Client: The target is a DUF86 domain-containing protein from Actinomycetota: MNRDALFLGEMIEAAQQVVSLASNRTSAELAADRMRRDALLWNFTVLGESAAQLSSELKSAHPHLDWSRPIQLRNRIVHGYWSIDLDILVTTAQDDLPDFLSQLRQAATPRPPSAARNGRQTET

The starting minibinder is: MSLKDLLDLHASGLHKKMRKIAEEYGLDSLEDHALLFRARKDFIPVLYEKLMERKIGEGDEYEPMSDEEFDEFFDDFMRRWAAQ

Consultant: All structures and binding effects discussed here come from computation, and none has been measured.

Client: How does L36Y, in the binder's second helix, fare?

Consultant: It is predicted to be very damaging. Leu36 rests against the target's Trp42, whereas the mutant has no reliable bound arrangement. Tyrosine may be too bulky beside that ring.

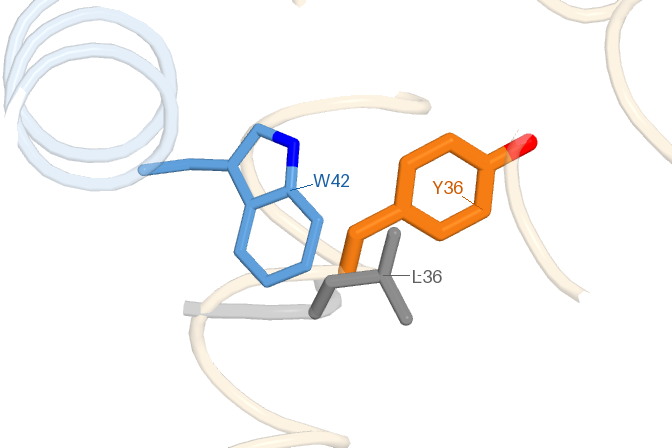
L36Y beside target Trp42, with the old side chain gray, the new one orange and the target blue. Only one of the repeated predictions is pictured each time, with dashes for its possible hydrogen bonds; the text counts only contacts that most of the models share.

Client: What about D8L, L36F and R38A together?

Consultant: That mutant ranks far worse and cannot be placed confidently. Binder Asp8 and Arg38 only graze target His79 and Asp38, respectively. Another aromatic at position 36 is a plausible culprit, but its effect isn't isolated.

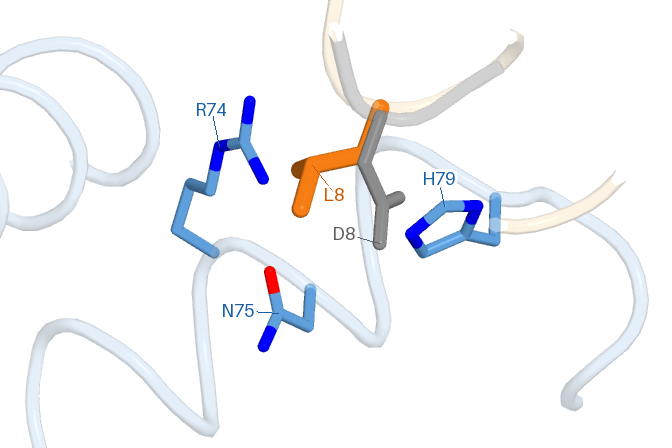
D8L, overlaid on the earlier pose, near target Arg74, Asn75 and His79.

Client: And R19A, in the first helix?

Consultant: It is predicted to be tolerated, with no gain, so it isn't kept. Alanine gives up a salt bridge to target Glu10 and contact with target Val46, while binder Leu7 picks up target His79. That salt bridge appears dispensable.

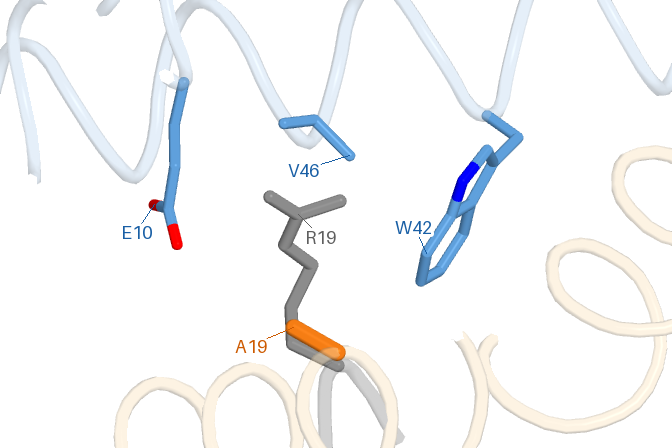
R19A with target Glu10, Trp42 and Val46.

Client: What does F37L do in the second helix?

Consultant: It ranks far worse. Phe37 lies against the target's Asp38, Leu41, Trp42 and Ile77, and with leucine no convincing complex emerges. Leucine is also hydrophobic, but probably cannot fill this patch as the broad ring does.

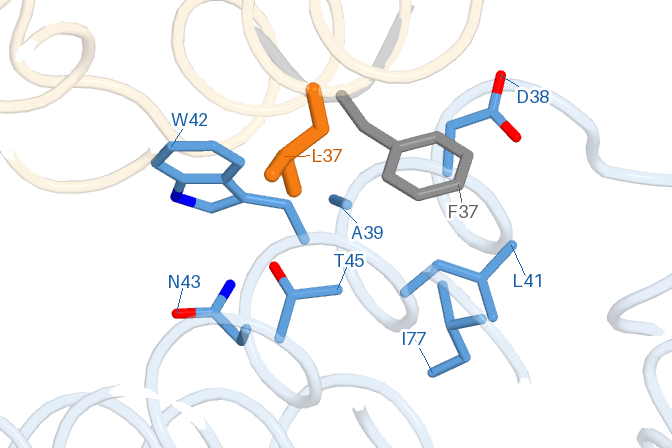
F37L, overlaid on the earlier pose, among target Asp38, Leu41, Trp42 and Ile77.

Client: How about D8Q, in the first helix?

Consultant: The prediction is that it's damaging. Either side chain merely brushes target His79, and binder Arg19 even gains a hydrogen bond to target Ser50, so the contacts don't explain the drop.

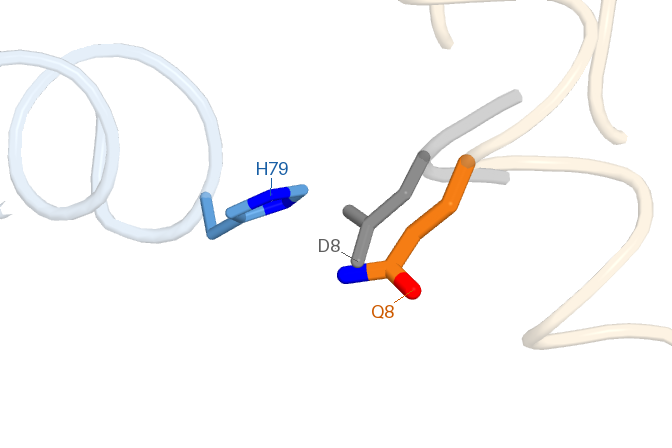
D8Q beside target His79.

Client: Suppose L7T, D8L and L30W are combined?

Consultant: The mutant ranks far worse, with no dependable placement. Binder Leu7 and Asp8 only skim target His79, while Leu30, in the second helix, nestles against target Leu21, Met35 and Arg36. Tryptophan might crowd that site, though any of the three substitutions could contribute.

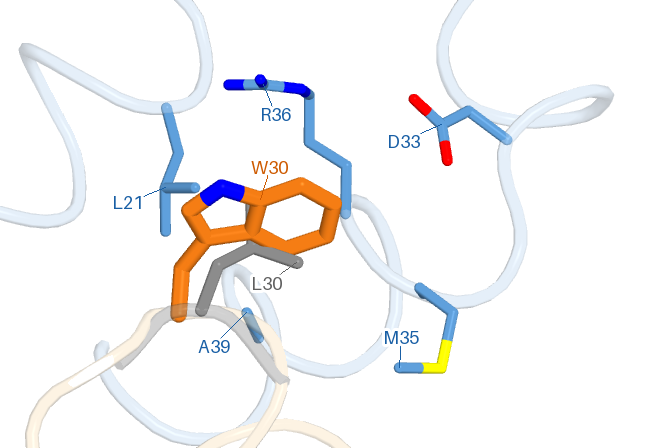
L30W near target Leu21, Met35 and Arg36.

Client: And H15R with H33A and R40M?

Consultant: Together they are predicted to be severely damaging, leaving the binding mode uncertain. Originally, binder His15 touches target Val46 and Glu49, and binder His33 hydrogen-bonds to target Asn43. Losing these histidines may outweigh any relief from removing binder Arg40's positive charge near target Arg74.

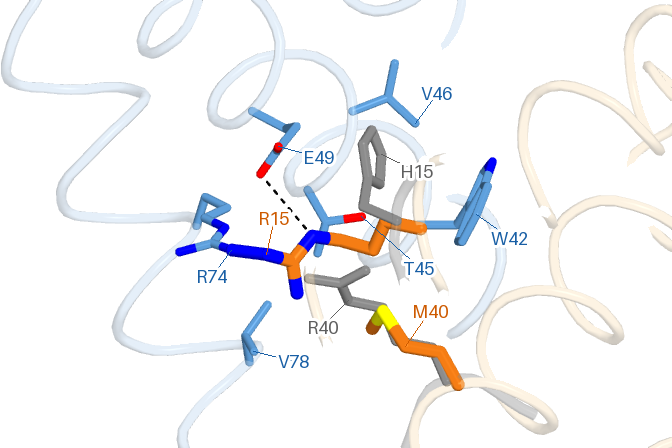
H15R and R40M with target Val46, Glu49, Arg74 and Val78.

Client: What happens with A34K, in the second helix?

Consultant: It ranks far worse. Ala34's methyl group fits against target Met35 and Asp38, and the mutant finds no trustworthy fit. There is probably too little room for a long, charged side chain.

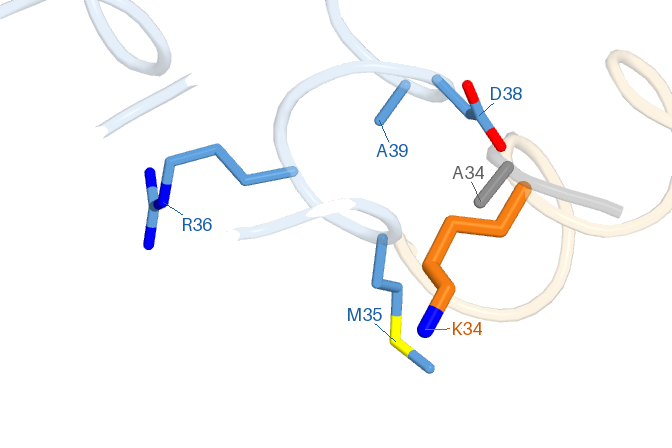
A34K, overlaid on the earlier pose, by target Met35 and Asp38.

Client: What of H33Y, L36R and F37K?

Consultant: This combination is predicted to be highly damaging. All three original residues touch target Trp42, and the mutant has no credible docking arrangement. Two positive charges on a largely hydrophobic patch are a likely problem, although the tyrosine may matter too.

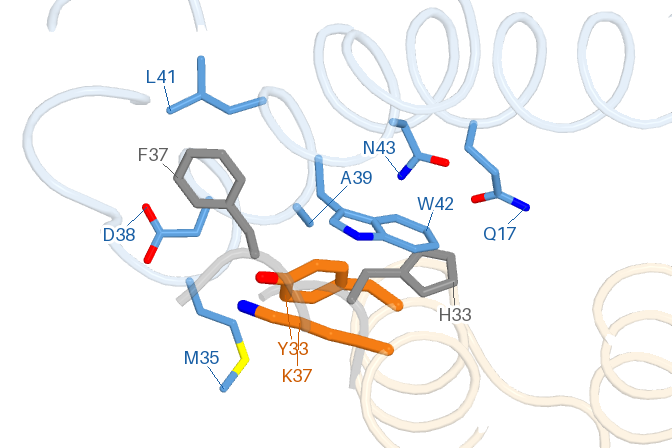
H33Y and F37K near target Asp38, Trp42 and Asn43.

Client: How do K4E, L30V and E58D fare?

Consultant: They rank far better, and this mutant becomes the running best. In the first helix, Glu4 reaches target His79, where Lys4 had no lasting contact. The smaller Val30 retains target Leu21 and Met35 but loses Arg36, and binder loop position 58 has no steady partner either way. Positions 4 and 30 seem the likelier contributors, but neither can be credited alone.

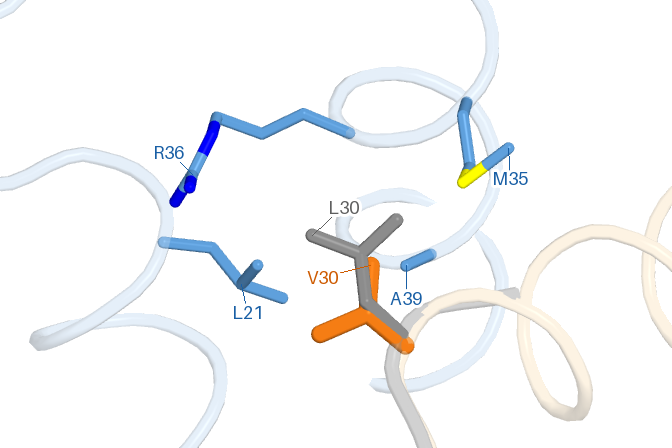
L30V with target Leu21, Met35 and Arg36.

Client: On that background, what about F37N, R40E and I44K in the second helix?

Consultant: The mutant ranks worse. Asn37 keeps only target Asp38 from the phenylalanine's partners. Position 40 trades target Thr45 and Val78 for Trp42, and Lys44 hydrogen-bonds to Val78's backbone. The new bond presumably cannot repay the lost hydrophobic packing.

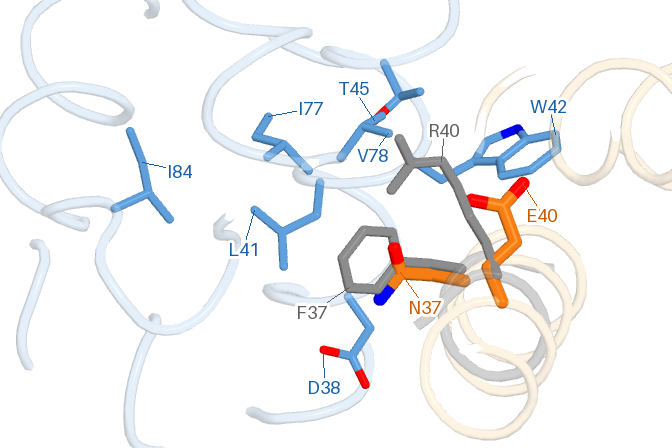
F37N and R40E among target Asp38, Trp42, Ile77 and Val78.

Client: And D8H?

Consultant: It is predicted to be strongly damaging. In the running best, binder Asp8 forms a salt bridge with target Arg74; histidine instead leans on target His79. The negative charge seems valuable, which would also fit the earlier decline with glutamine.

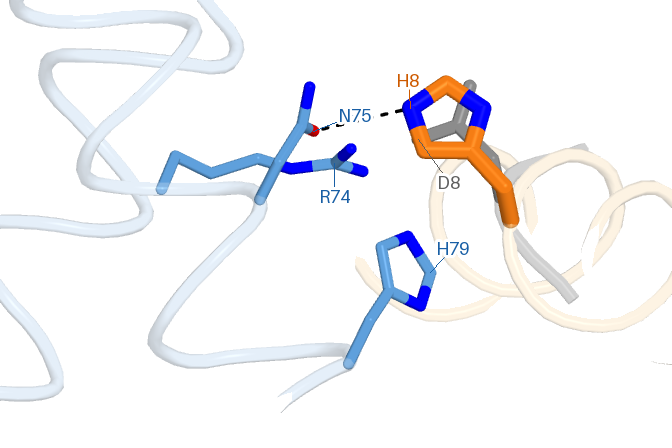
D8H near target Arg74, Asn75 and His79.

Client: What does R40Y do?

Consultant: It is predicted to be highly advantageous and joins the running best. Arg40 touches target Thr45 and Val78 but sits near the like-charged target Arg74. Tyrosine keeps Val78 and adds target Trp42, so it probably replaces repulsion with aromatic packing. New hydrogen bonds also link binder Asp8 to Arg74, through backbone, and binder His15 to Thr45.

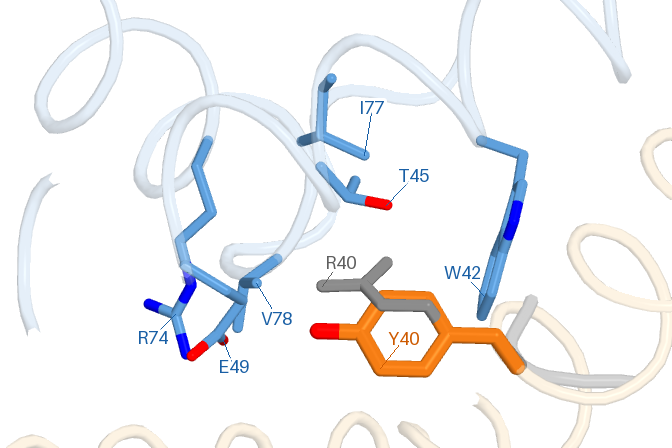
R40Y with target Trp42, Thr45, Arg74 and Val78.

Client: How about D28S, Y48E and D76E?

Consultant: The ranking hardly moves, and they aren't adopted. These positions, in a loop, the second helix and the third, make no persistent target contact before or after. Binder Phe37 and Lys41 gain contact with target Tyr81, without evident benefit.

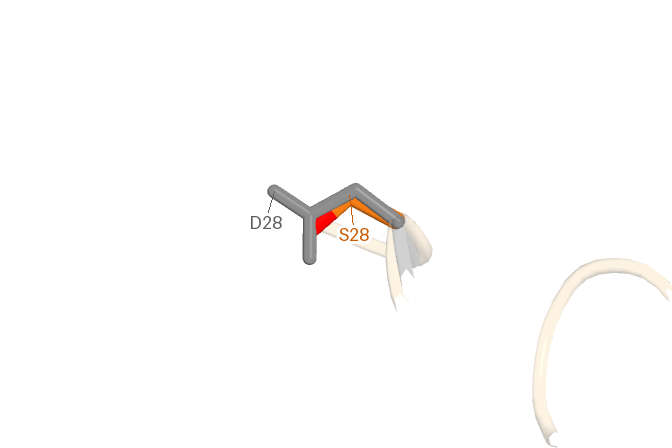
D28S, with no target residue close enough to draw.

Client: And F37R?

Consultant: That ranks worse. Arginine still lies along target Asp38, Leu41 and Trp42, but loses Ile77. Hydrogen bonds from binder Asp8 and Ser12 to target Arg74, and from binder His15 to target Thr45, also disappear. A flexible, charged chain seems a poor replacement for the ring.

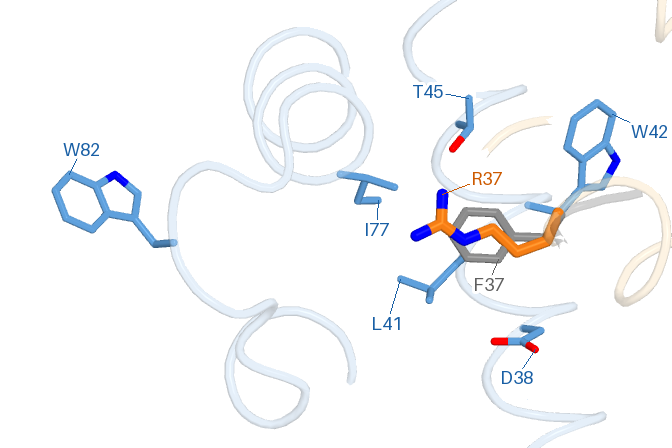
F37R among target Asp38, Leu41, Trp42 and Ile77.

Client: What comes of H10Y, E23K and K41E?

Consultant: They are predicted to be tolerated, leaving the running best unchanged. None of these helical positions holds a steady target contact beforehand, and afterward only Lys23 grazes target Leu6. That may be why two charge reversals matter so little.

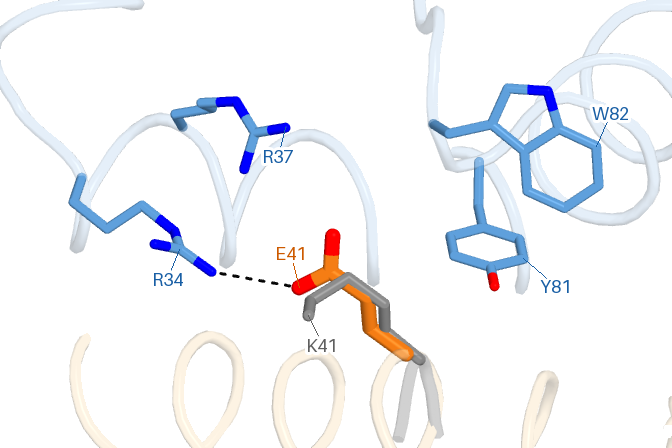
K41E near target Arg34, Arg37, Tyr81 and Trp82.

Client: What about L35E, in the second helix?

Consultant: It ranks about level and isn't carried forward. Neither side chain engages the target consistently, which probably lets this position accept a charge. Binder Leu7 gains contact with target His79.

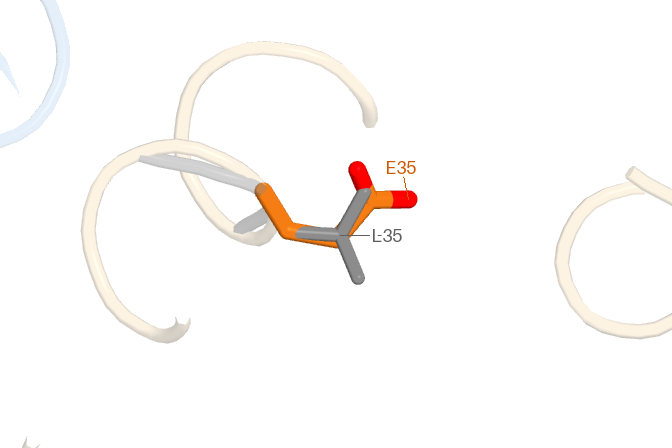
L35E, with no target residue near enough to show.

Client: And M18L, in the first helix?

Consultant: This substitution is predicted to be tolerated but no better, so Met18 stays. Leucine preserves the contact with target Trp42, although binder Tyr40 loses its own. Either hydrophobic side chain appears adequate.

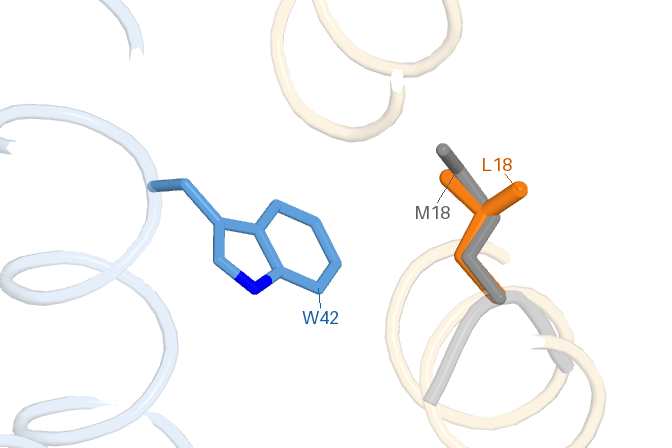
M18L beside target Trp42.

Client: Which design is best overall?

Consultant: The one carrying K4E, L30V, R40Y and E58D, which ranks far better than the start and has a confidently predicted interface: MSLEDLLDLHASGLHKKMRKIAEEYGLDSVEDHALLFRAYKDFIPVLYEKLMERKIGDGDEYEPMSDEEFDEFFDDFMRRWAAQ

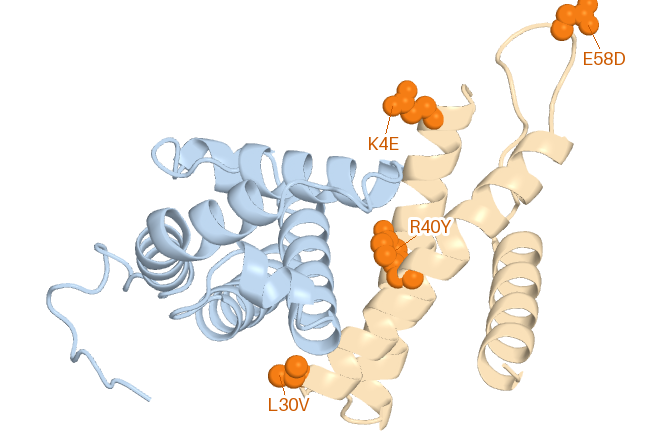
The final complex, target pale blue and binder pale orange, with side chains that differ from the start as orange spheres.

Client: So what does this target want from a binder?

Consultant: The predictions favor a close hydrophobic fit around target Trp42: phenylalanine at binder position 37, leucine at 36, tyrosine at 40, and methionine or leucine at 18. Near target Met35, they favor a small Ala34 on the binder and accommodate a compact Val30.

Around that core, they favor an acidic binder Asp8 facing target Arg74. The best design also has hydrogen bonds from binder Ser12 to target Glu49 and Arg74, from binder His15 to target Thr45, and from binder His33 to target Asn43, plus binder Glu4 against target His79, though no single substitution establishes their value.

The predictions argue against aromatics at binder position 36, lysine at 34, smaller or charged replacements for Phe37, losing Asp8's charge, and arginine at 40 beside target Arg74. Positions without steady target contacts generally appear more forgiving.